The site on acyl-CoA thioesterase posed a mixed chemical problem. Nonpolar side chains lay beside a charged helix and an exposed strand edge lined with acidic residues, so a binder had to cover a greasy surface while accommodating the polar groups around it. Structures and binding effects alike were computed from modelled interfaces, and none was measured.

Target sequence: MDRHAGADGHDITFRSRRWVRPEDLNANGSLFGGSLLRWIDEEAAIYAILQLGNPRAVTKFISEIDFVSSAVQGDLIEMGLRATGFGRTSLTMRAEVRNMVSRRSILAIDRIVFVSLDENGSPVPHGYSTITYDRDRLPRHPAEGSGRPAGG

Starting minibinder, 66 residues: MSEEKTKEANKAAEELIKYLKENGFVPKTREDRLALMFAVFRIGMKALESSEDGEPVKLKIPIEFV

This is the structural model for those sequences.
Amino acid sequence: MDRHAGADGHDITFRSRRWVRPEDLNANGSLFGGSLLRWIDEEAAIYAILQLGNPRAVTKFISEIDFVSSAVQGDLIEMGLRATGFGRTSLTMRAEVRNMVSRRSILAIDRIVFVSLDENGSPVPHGYSTITYDRDRLPRHPAEGSGRPAGG
Amino acid sequence: MSEEKTKEANKAAEELIKYLKENGFVPKTREDRLALMFAVFRIGMKALESSEDGEPVKLKIPIEFV
Repeated sequence: MDRHAGADGHDITFRSRRWVRPEDLNANGSLFGGSLLRWIDEEAAIYAILQLGNPRAVTKFISEIDFVSSAVQGDLIEMGLRATGFGRTSLTMRAEVRNMVSRRSILAIDRIVFVSLDENGSPVPHGYSTITYDRDRLPRHPAEGSGRPAGG
Repeated sequence: MSEEKTKEANKAAEELIKYLKENGFVPKTREDRLALMFAVFRIGMKALESSEDGEPVKLKIPIEFV
């Protein structure tokens, strides 16, 4: 009784969702107004910052973009991101946006590359090779004070 | 034929980016790069809308941001 997820349903996890609103369409009704594109860019950046532990992570490169289908006002859409490679100073990921209800693909980006930068804008090693969804790579809360006093 | 429309769309995107650069649009900030991506996305969406079969359109982003 093994239930195994199929390759087409489980190679990426969709964790962000939004309604398609008039602001996401141009005046002519074309998809990908400024606010929708900004959402995609922001979600990819947030994902990369979480993976690299560095709020200075920036997009270096975006590969091919597959424009598969459109969306209309009122659709629920979702975006999935998955790291596919960790370099010394970089992170490569795949992105897909789809209709949440029908699962029809809207667009896909095979490779988005982010680079971890220091204060001077130079690439800096990050030391990671696995995906996280926790805050473990971000600064710890300073309220975790000193450990137990000696002599107890 | 759909391959020809994809090639035309990619050529249009490359020419648009070249034209913008020649006219002083140099993408140095995240906002500049978003504006450029917006123009490229519009070309991709227009090409998709022009496809009778709704076949996917692959466009490249020819600019490195860092």

In the starting model, the binder's second helix laid M37, F38, F41 and M45 over a patch that included target F32, L37, I65 and F67. A short binder strand paired with the target's backbone, and the tail ran on to target K60. Each candidate was made from the template, the best design up to that point.

## Candidate 1: E31Q, F41Y, E49L and F65T

Introducing E31Q, F41Y, E49L and F65T into the binder lowered its predicted affinity, and the template was kept. Binder E31 had formed a salt bridge with target R38, while binder E49 had grazed target S30. Binder F41 had sat in the nonpolar patch, and binder F65 against target T59, K60 and I62. Burying a hydroxyl at position 41 or losing the ring at 65 may have been costly, but the complex could not be modelled reliably and no replacement was isolated.

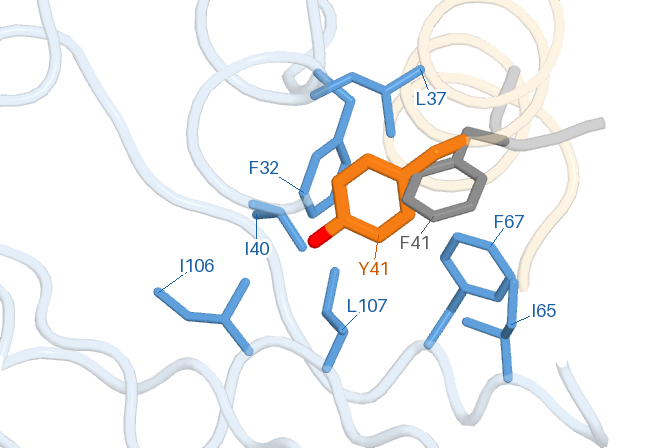
F41Y is overlaid on the template's pose near target F32, L37, I65 and F67, with the old side chain gray, the new one orange and target residues blue. In every panel, a dashed line is a polar contact in that particular model; the description keeps to bonds found in a majority of the models.

## Candidate 2: E64D

In comparison to the template, the binder carrying E64D showed a large gain in predicted affinity and became the new template. Binder E64 had rested on target F61, whereas the shorter aspartate only brushed target K60 and F61. Elsewhere, binder K58 gained a salt bridge to target D110, binder L59 a backbone hydrogen bond to target E64, and binder R30 contact with target E42, although binder F38 left target G34. Shortening the side chain at constant charge may have let the neighbouring strand seat better.

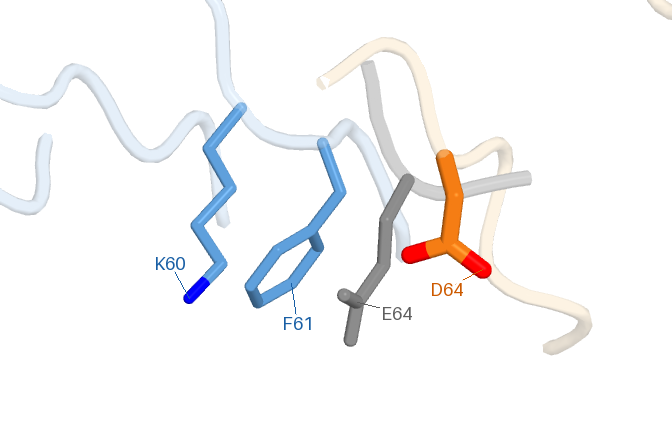
E64D is shown beside target K60 and F61.

## Candidate 3: K60E

Carrying K60E, the binder was predicted to attach far less firmly, and the replacement was discarded. The lysine had made only glancing contact with target S63 and E64, and the candidate had no dependable bound structure. A carboxylate here was plausibly repelled by target E64, since charges interact without close packing.

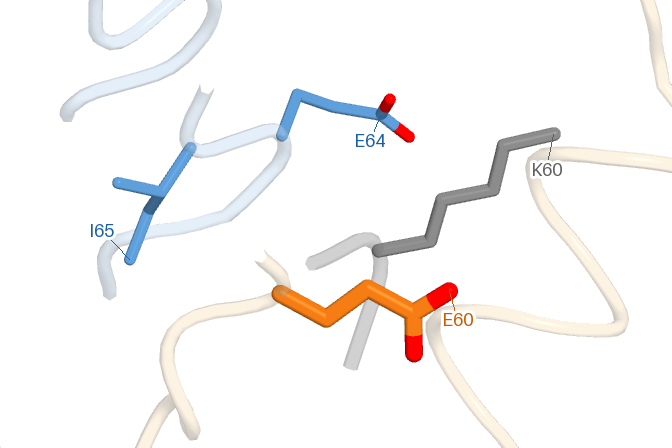
K60E is superimposed on the template's pose beside target E64 and I65.

## Candidate 4: I63R

Relative to the template, I63R seemed to strongly disfavor complex formation in the prediction and was dropped. Binder I63 had shared a backbone hydrogen bond with target I62, but the arginine candidate could not be placed with certainty. Arginine has the same backbone groups, so its long, charged side chain presumably disturbed the loop that presented them.

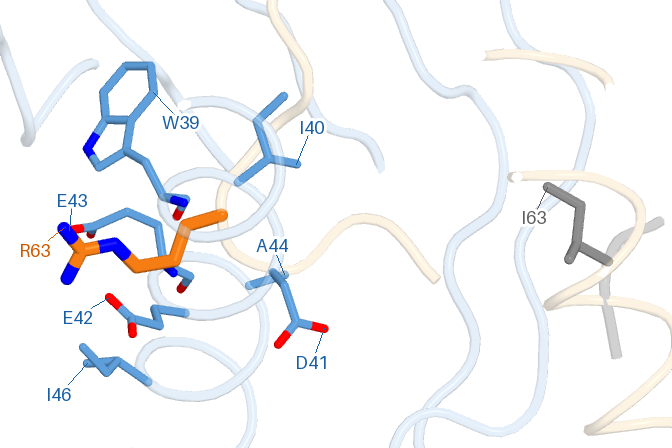
I63R is laid onto the template's pose, with target W39 through A44 and I46 drawn.

## Candidate 5: R33F

R33F probably bound far worse than the template, by the computed comparison, and was not retained. Binder R33, on the second helix, had formed a salt bridge with target D41. No trustworthy arrangement emerged with phenylalanine, which cannot pair with a carboxylate, suggesting that this charge pair helped to locate the helix.

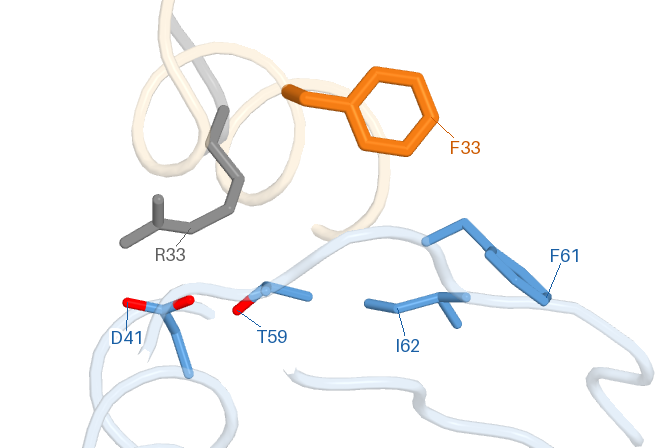
R33F is overlaid on the template's pose with target D41, T59, F61 and I62.

## Candidate 6: V57R

For V57R, the predicted binding outlook was strongly negative, and the template stood. The backbone of binder V57 had hydrogen-bonded to that of target F67, while the arginine's contacts remained uncertain. Valine's β-branched side chain favors an extended backbone, so its removal may have weakened the strand pairing.

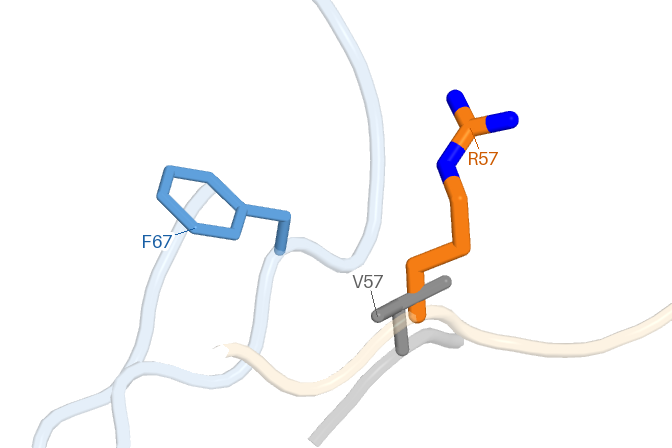
V57R is shown with target F67.

## Candidate 7: F41P

Introducing F41P sharply lowered the predicted affinity, and the candidate was set aside. Binder F41 had nestled among target F32, L37, I65, F67 and L107, and no convincing complex was obtained with proline. Proline cannot fill the space of a phenyl ring and lacks the amide hydrogen needed within a helix, so both packing and fold probably suffered.

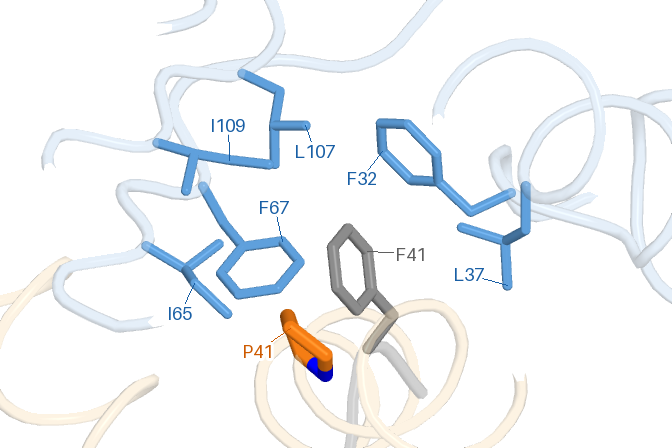
F41P is laid onto the template's pose among target F32, L37, I65, F67, L107 and I109.

## Candidate 8: K58R

Compared with the template, the binder carrying K58R showed a gain in predicted affinity, and the replacement was carried forward alongside E64D. Lysine and arginine both lay against target E64 and D66 and formed salt bridges with those residues and target D110. The unchanged partners did not explain the gain, although the broad guanidinium group may have engaged the clustered carboxylates with better geometry.

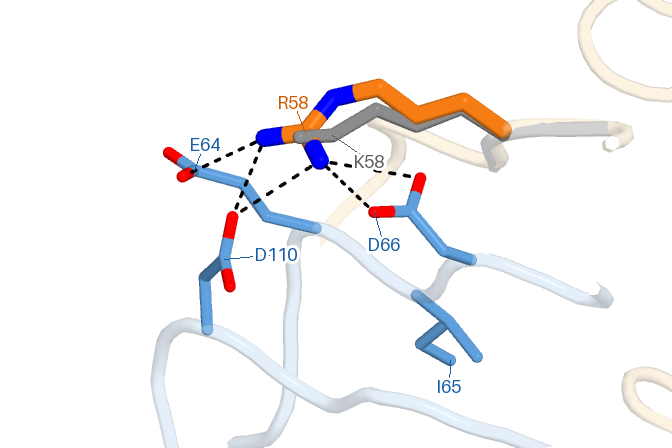
K58R is shown with target E64, I65, D66 and D110.

## Candidate 9: V66F

Carrying V66F, the binder was expected to attach with about equal firmness, so the template was unchanged. The terminal valine had touched target K60 and hydrogen-bonded to its backbone. Phenylalanine kept the packing and reached target V58 and V115, but lost that bond. Binder M37 and F38 gained contact with target L37 and G34, respectively, while binder F41 and M45 left target F32. The gains and losses apparently cancelled.

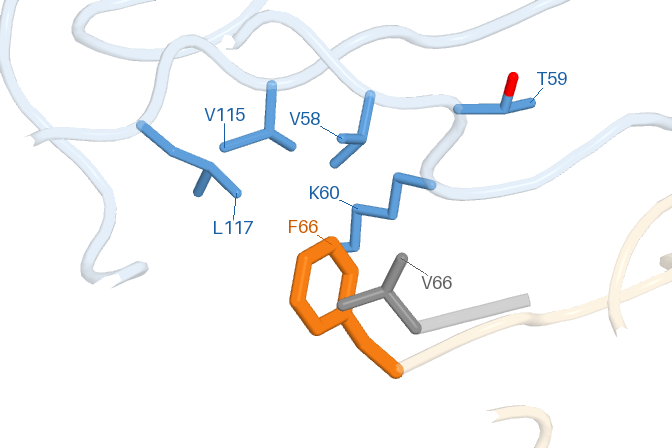
V66F is shown near target V58, K60, V115 and L117.

## Candidate 10: R30M, R58P, I61M and V66L

Together, R30M, R58P, I61M and V66L seemed to strongly disfavor the modelled complex, and none was kept. Binder R30 had formed salt bridges with target D41 and E42, and binder R58 with target E64, D66 and D110. Binder I61 had skimmed target I62 and S63, and binder V66 had met target K60. The new binding mode was unresolved. Removing both positive charges and putting proline in the strand were plausible causes, but their effects could not be separated from those of the other replacements.

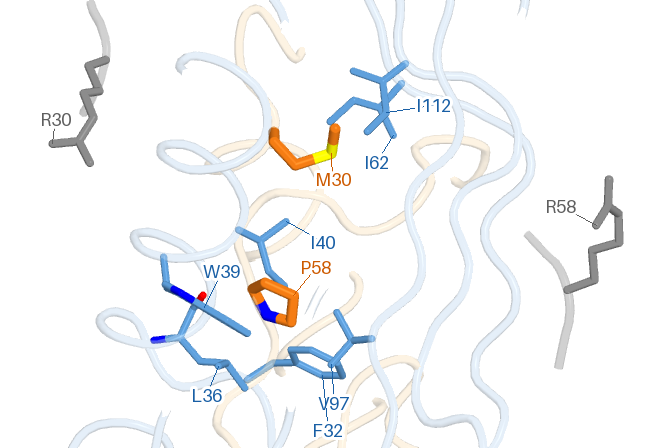
R30M and R58P are overlaid on the template's pose, with target residues including F32, W39, I40 and I62.

## Candidate 11: L48V

L48V was predicted to bind far worse than the template and was rejected. Binder L48 had spanned target F67, V68 and S69, whereas valine reached only F67. Binder F41 also left target F32, and new contacts from binder M37, F38 and P62 did not compensate. Valine was probably too short here, and its β-branching also suits a helix poorly.

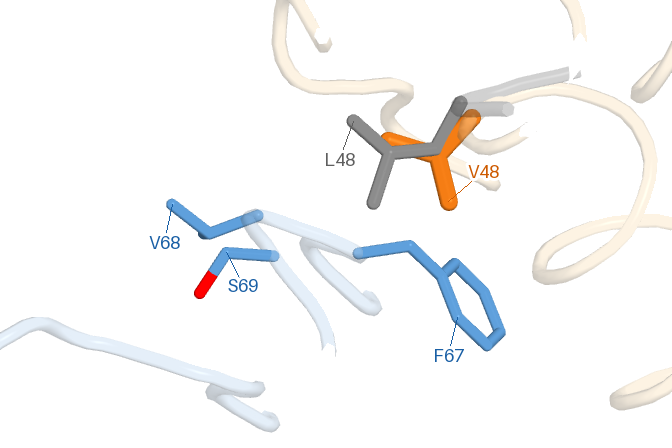
L48V is shown beside target F67, V68 and S69.

## Candidate 12: E31R

The computed binding outlook for E31R was about neutral, and the template kept its glutamate. Binder E31 had by then only marginal contact with target R38, and arginine found no lasting partner, with some packing changes elsewhere on the helix. Tolerance of a charge reversal suggested that this position was peripheral.

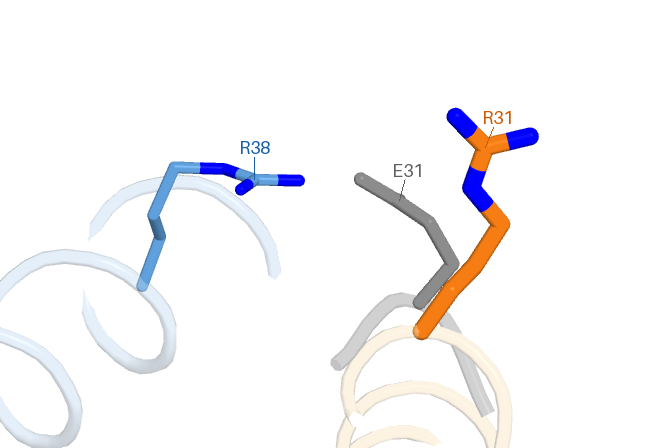
E31R is shown with target R38.

## Candidate 13: I63S

Introducing I63S greatly lowered the predicted affinity, and it was not adopted. The backbone hydrogen bond to target I62 disappeared, and serine made no persistent target contact. Among other shifts, binder R58 stopped packing against target E64. Since both a small polar residue and the earlier arginine fared badly, isoleucine's nonpolar, branched shape may have held the loop in position.

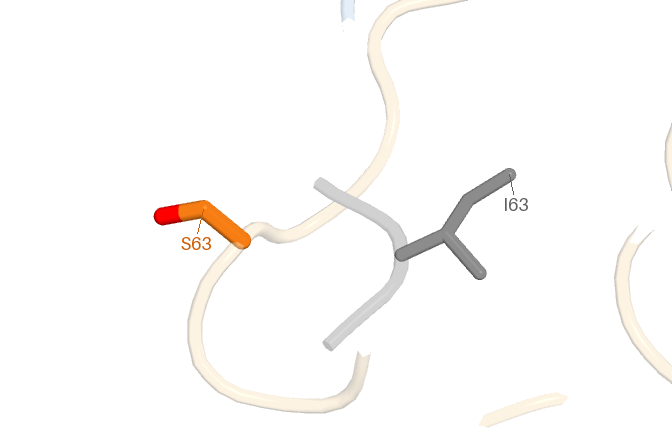
I63S is shown with the old binder laid onto the new pose and no target residue near enough to draw.

## Candidate 14: L59Q

In comparison to the template, the binder carrying L59Q showed a large loss of predicted affinity and was discarded. Binder L59 had made backbone hydrogen bonds to target E64 and I65 while leaning on target F67. The candidate's placement was uncertain, but a polar amide would likely be a poor partner for that ring and a poor shield for the paired backbones.

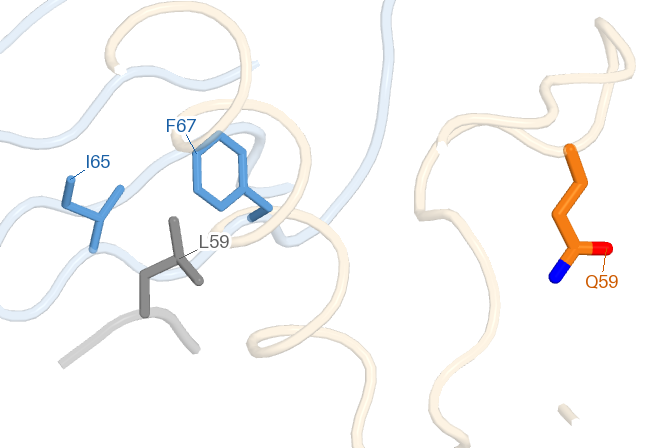
L59Q is superimposed on the template's pose near target I65 and F67.

## Candidate 15: V57E

Carrying V57E, the binder was predicted to attach much less firmly, and valine was retained. Whether the backbone bond to target F67 survived could not be established. Both charges had now been unfavorable at binder position 57, which pointed to loss of valine's shape or nonpolar character more than to a specific repulsion.

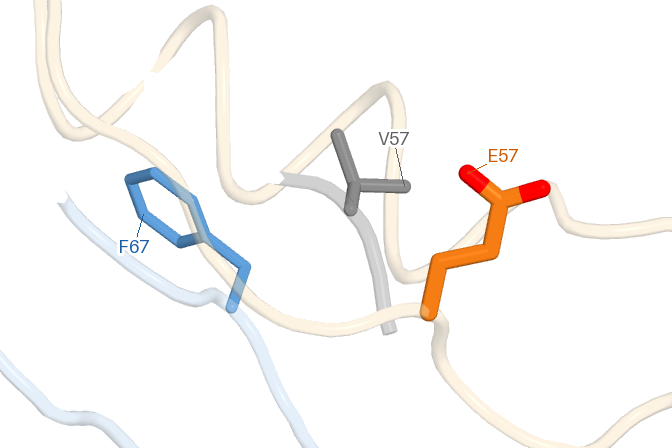
V57E is laid onto the template's pose beside target F67.

## Candidate 16: L48Q, K60R, I61V and V66F

Relative to the template, L48Q, K60R, I61V and V66F together seemed to favor complex formation in the prediction, and all were carried forward. Binder Q48 gave up target S69 but, unlike valine, still reached target V68 as well as F67, and added a hydrogen bond to the V68 backbone. Binder R60 settled against target E64, which lysine had only grazed, while binder V61 remained marginal.

Binder F66 lost the backbone bond to target K60 but lay against target V58, K60, L117 and P123, and binder F41 left target F32. V66F had been neutral alone and the others were never isolated, so the gain could be assigned only to the combination.

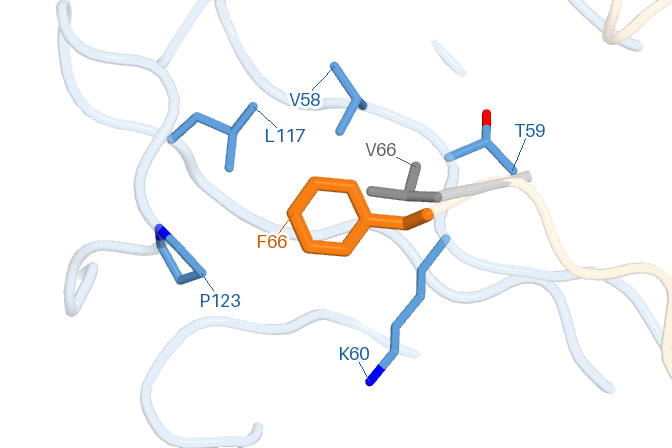
V66F is shown among target V58, T59, K60, L117 and P123.

## What the predictions favored

Candidate 16 was the best design overall and was predicted to bind far better than the start. It carried L48Q, K58R, K60R, I61V, E64D and V66F.

Final sequence: MSEEKTKEANKAAEELIKYLKENGFVPKTREDRLALMFAVFRIGMKAQESSEDGEPVRLRVPIDFF

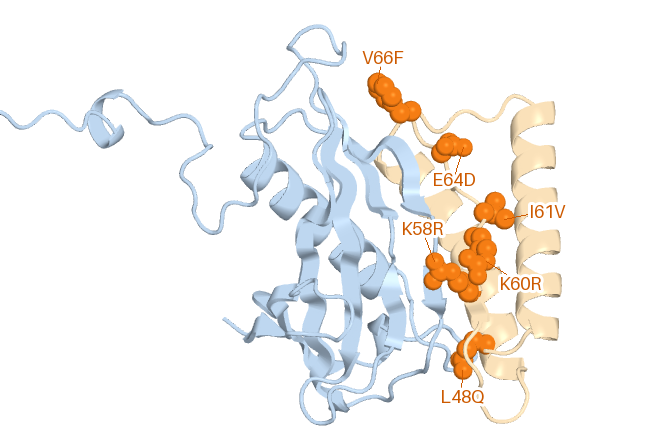
The final complex is shown with the target pale blue, the binder pale orange and side chains differing from the start as orange spheres.

The predictions favored a helix that covered the target's nonpolar patch with binder M37, F38, F41 and M45, with a side chain at 48 long enough to reach target V68. They favored nonpolar binder V57, L59 and I63 where the backbones paired. Positive charge was preferred opposite the acids, with binder R30 and R33 facing target D41, and binder R58 and R60 facing the cluster around target E64. In the binder's tail, the shorter aspartate was favored at 64, beside an aromatic F65 lying along target T59 to I62.

Binder positions 31 and 66 tolerated the single replacements tried. The predictions argued against proline in the contact helix, charged or polar residues at binder positions 57, 59 and 63, valine at 48, an acid at 60, and loss of the arginine at 33.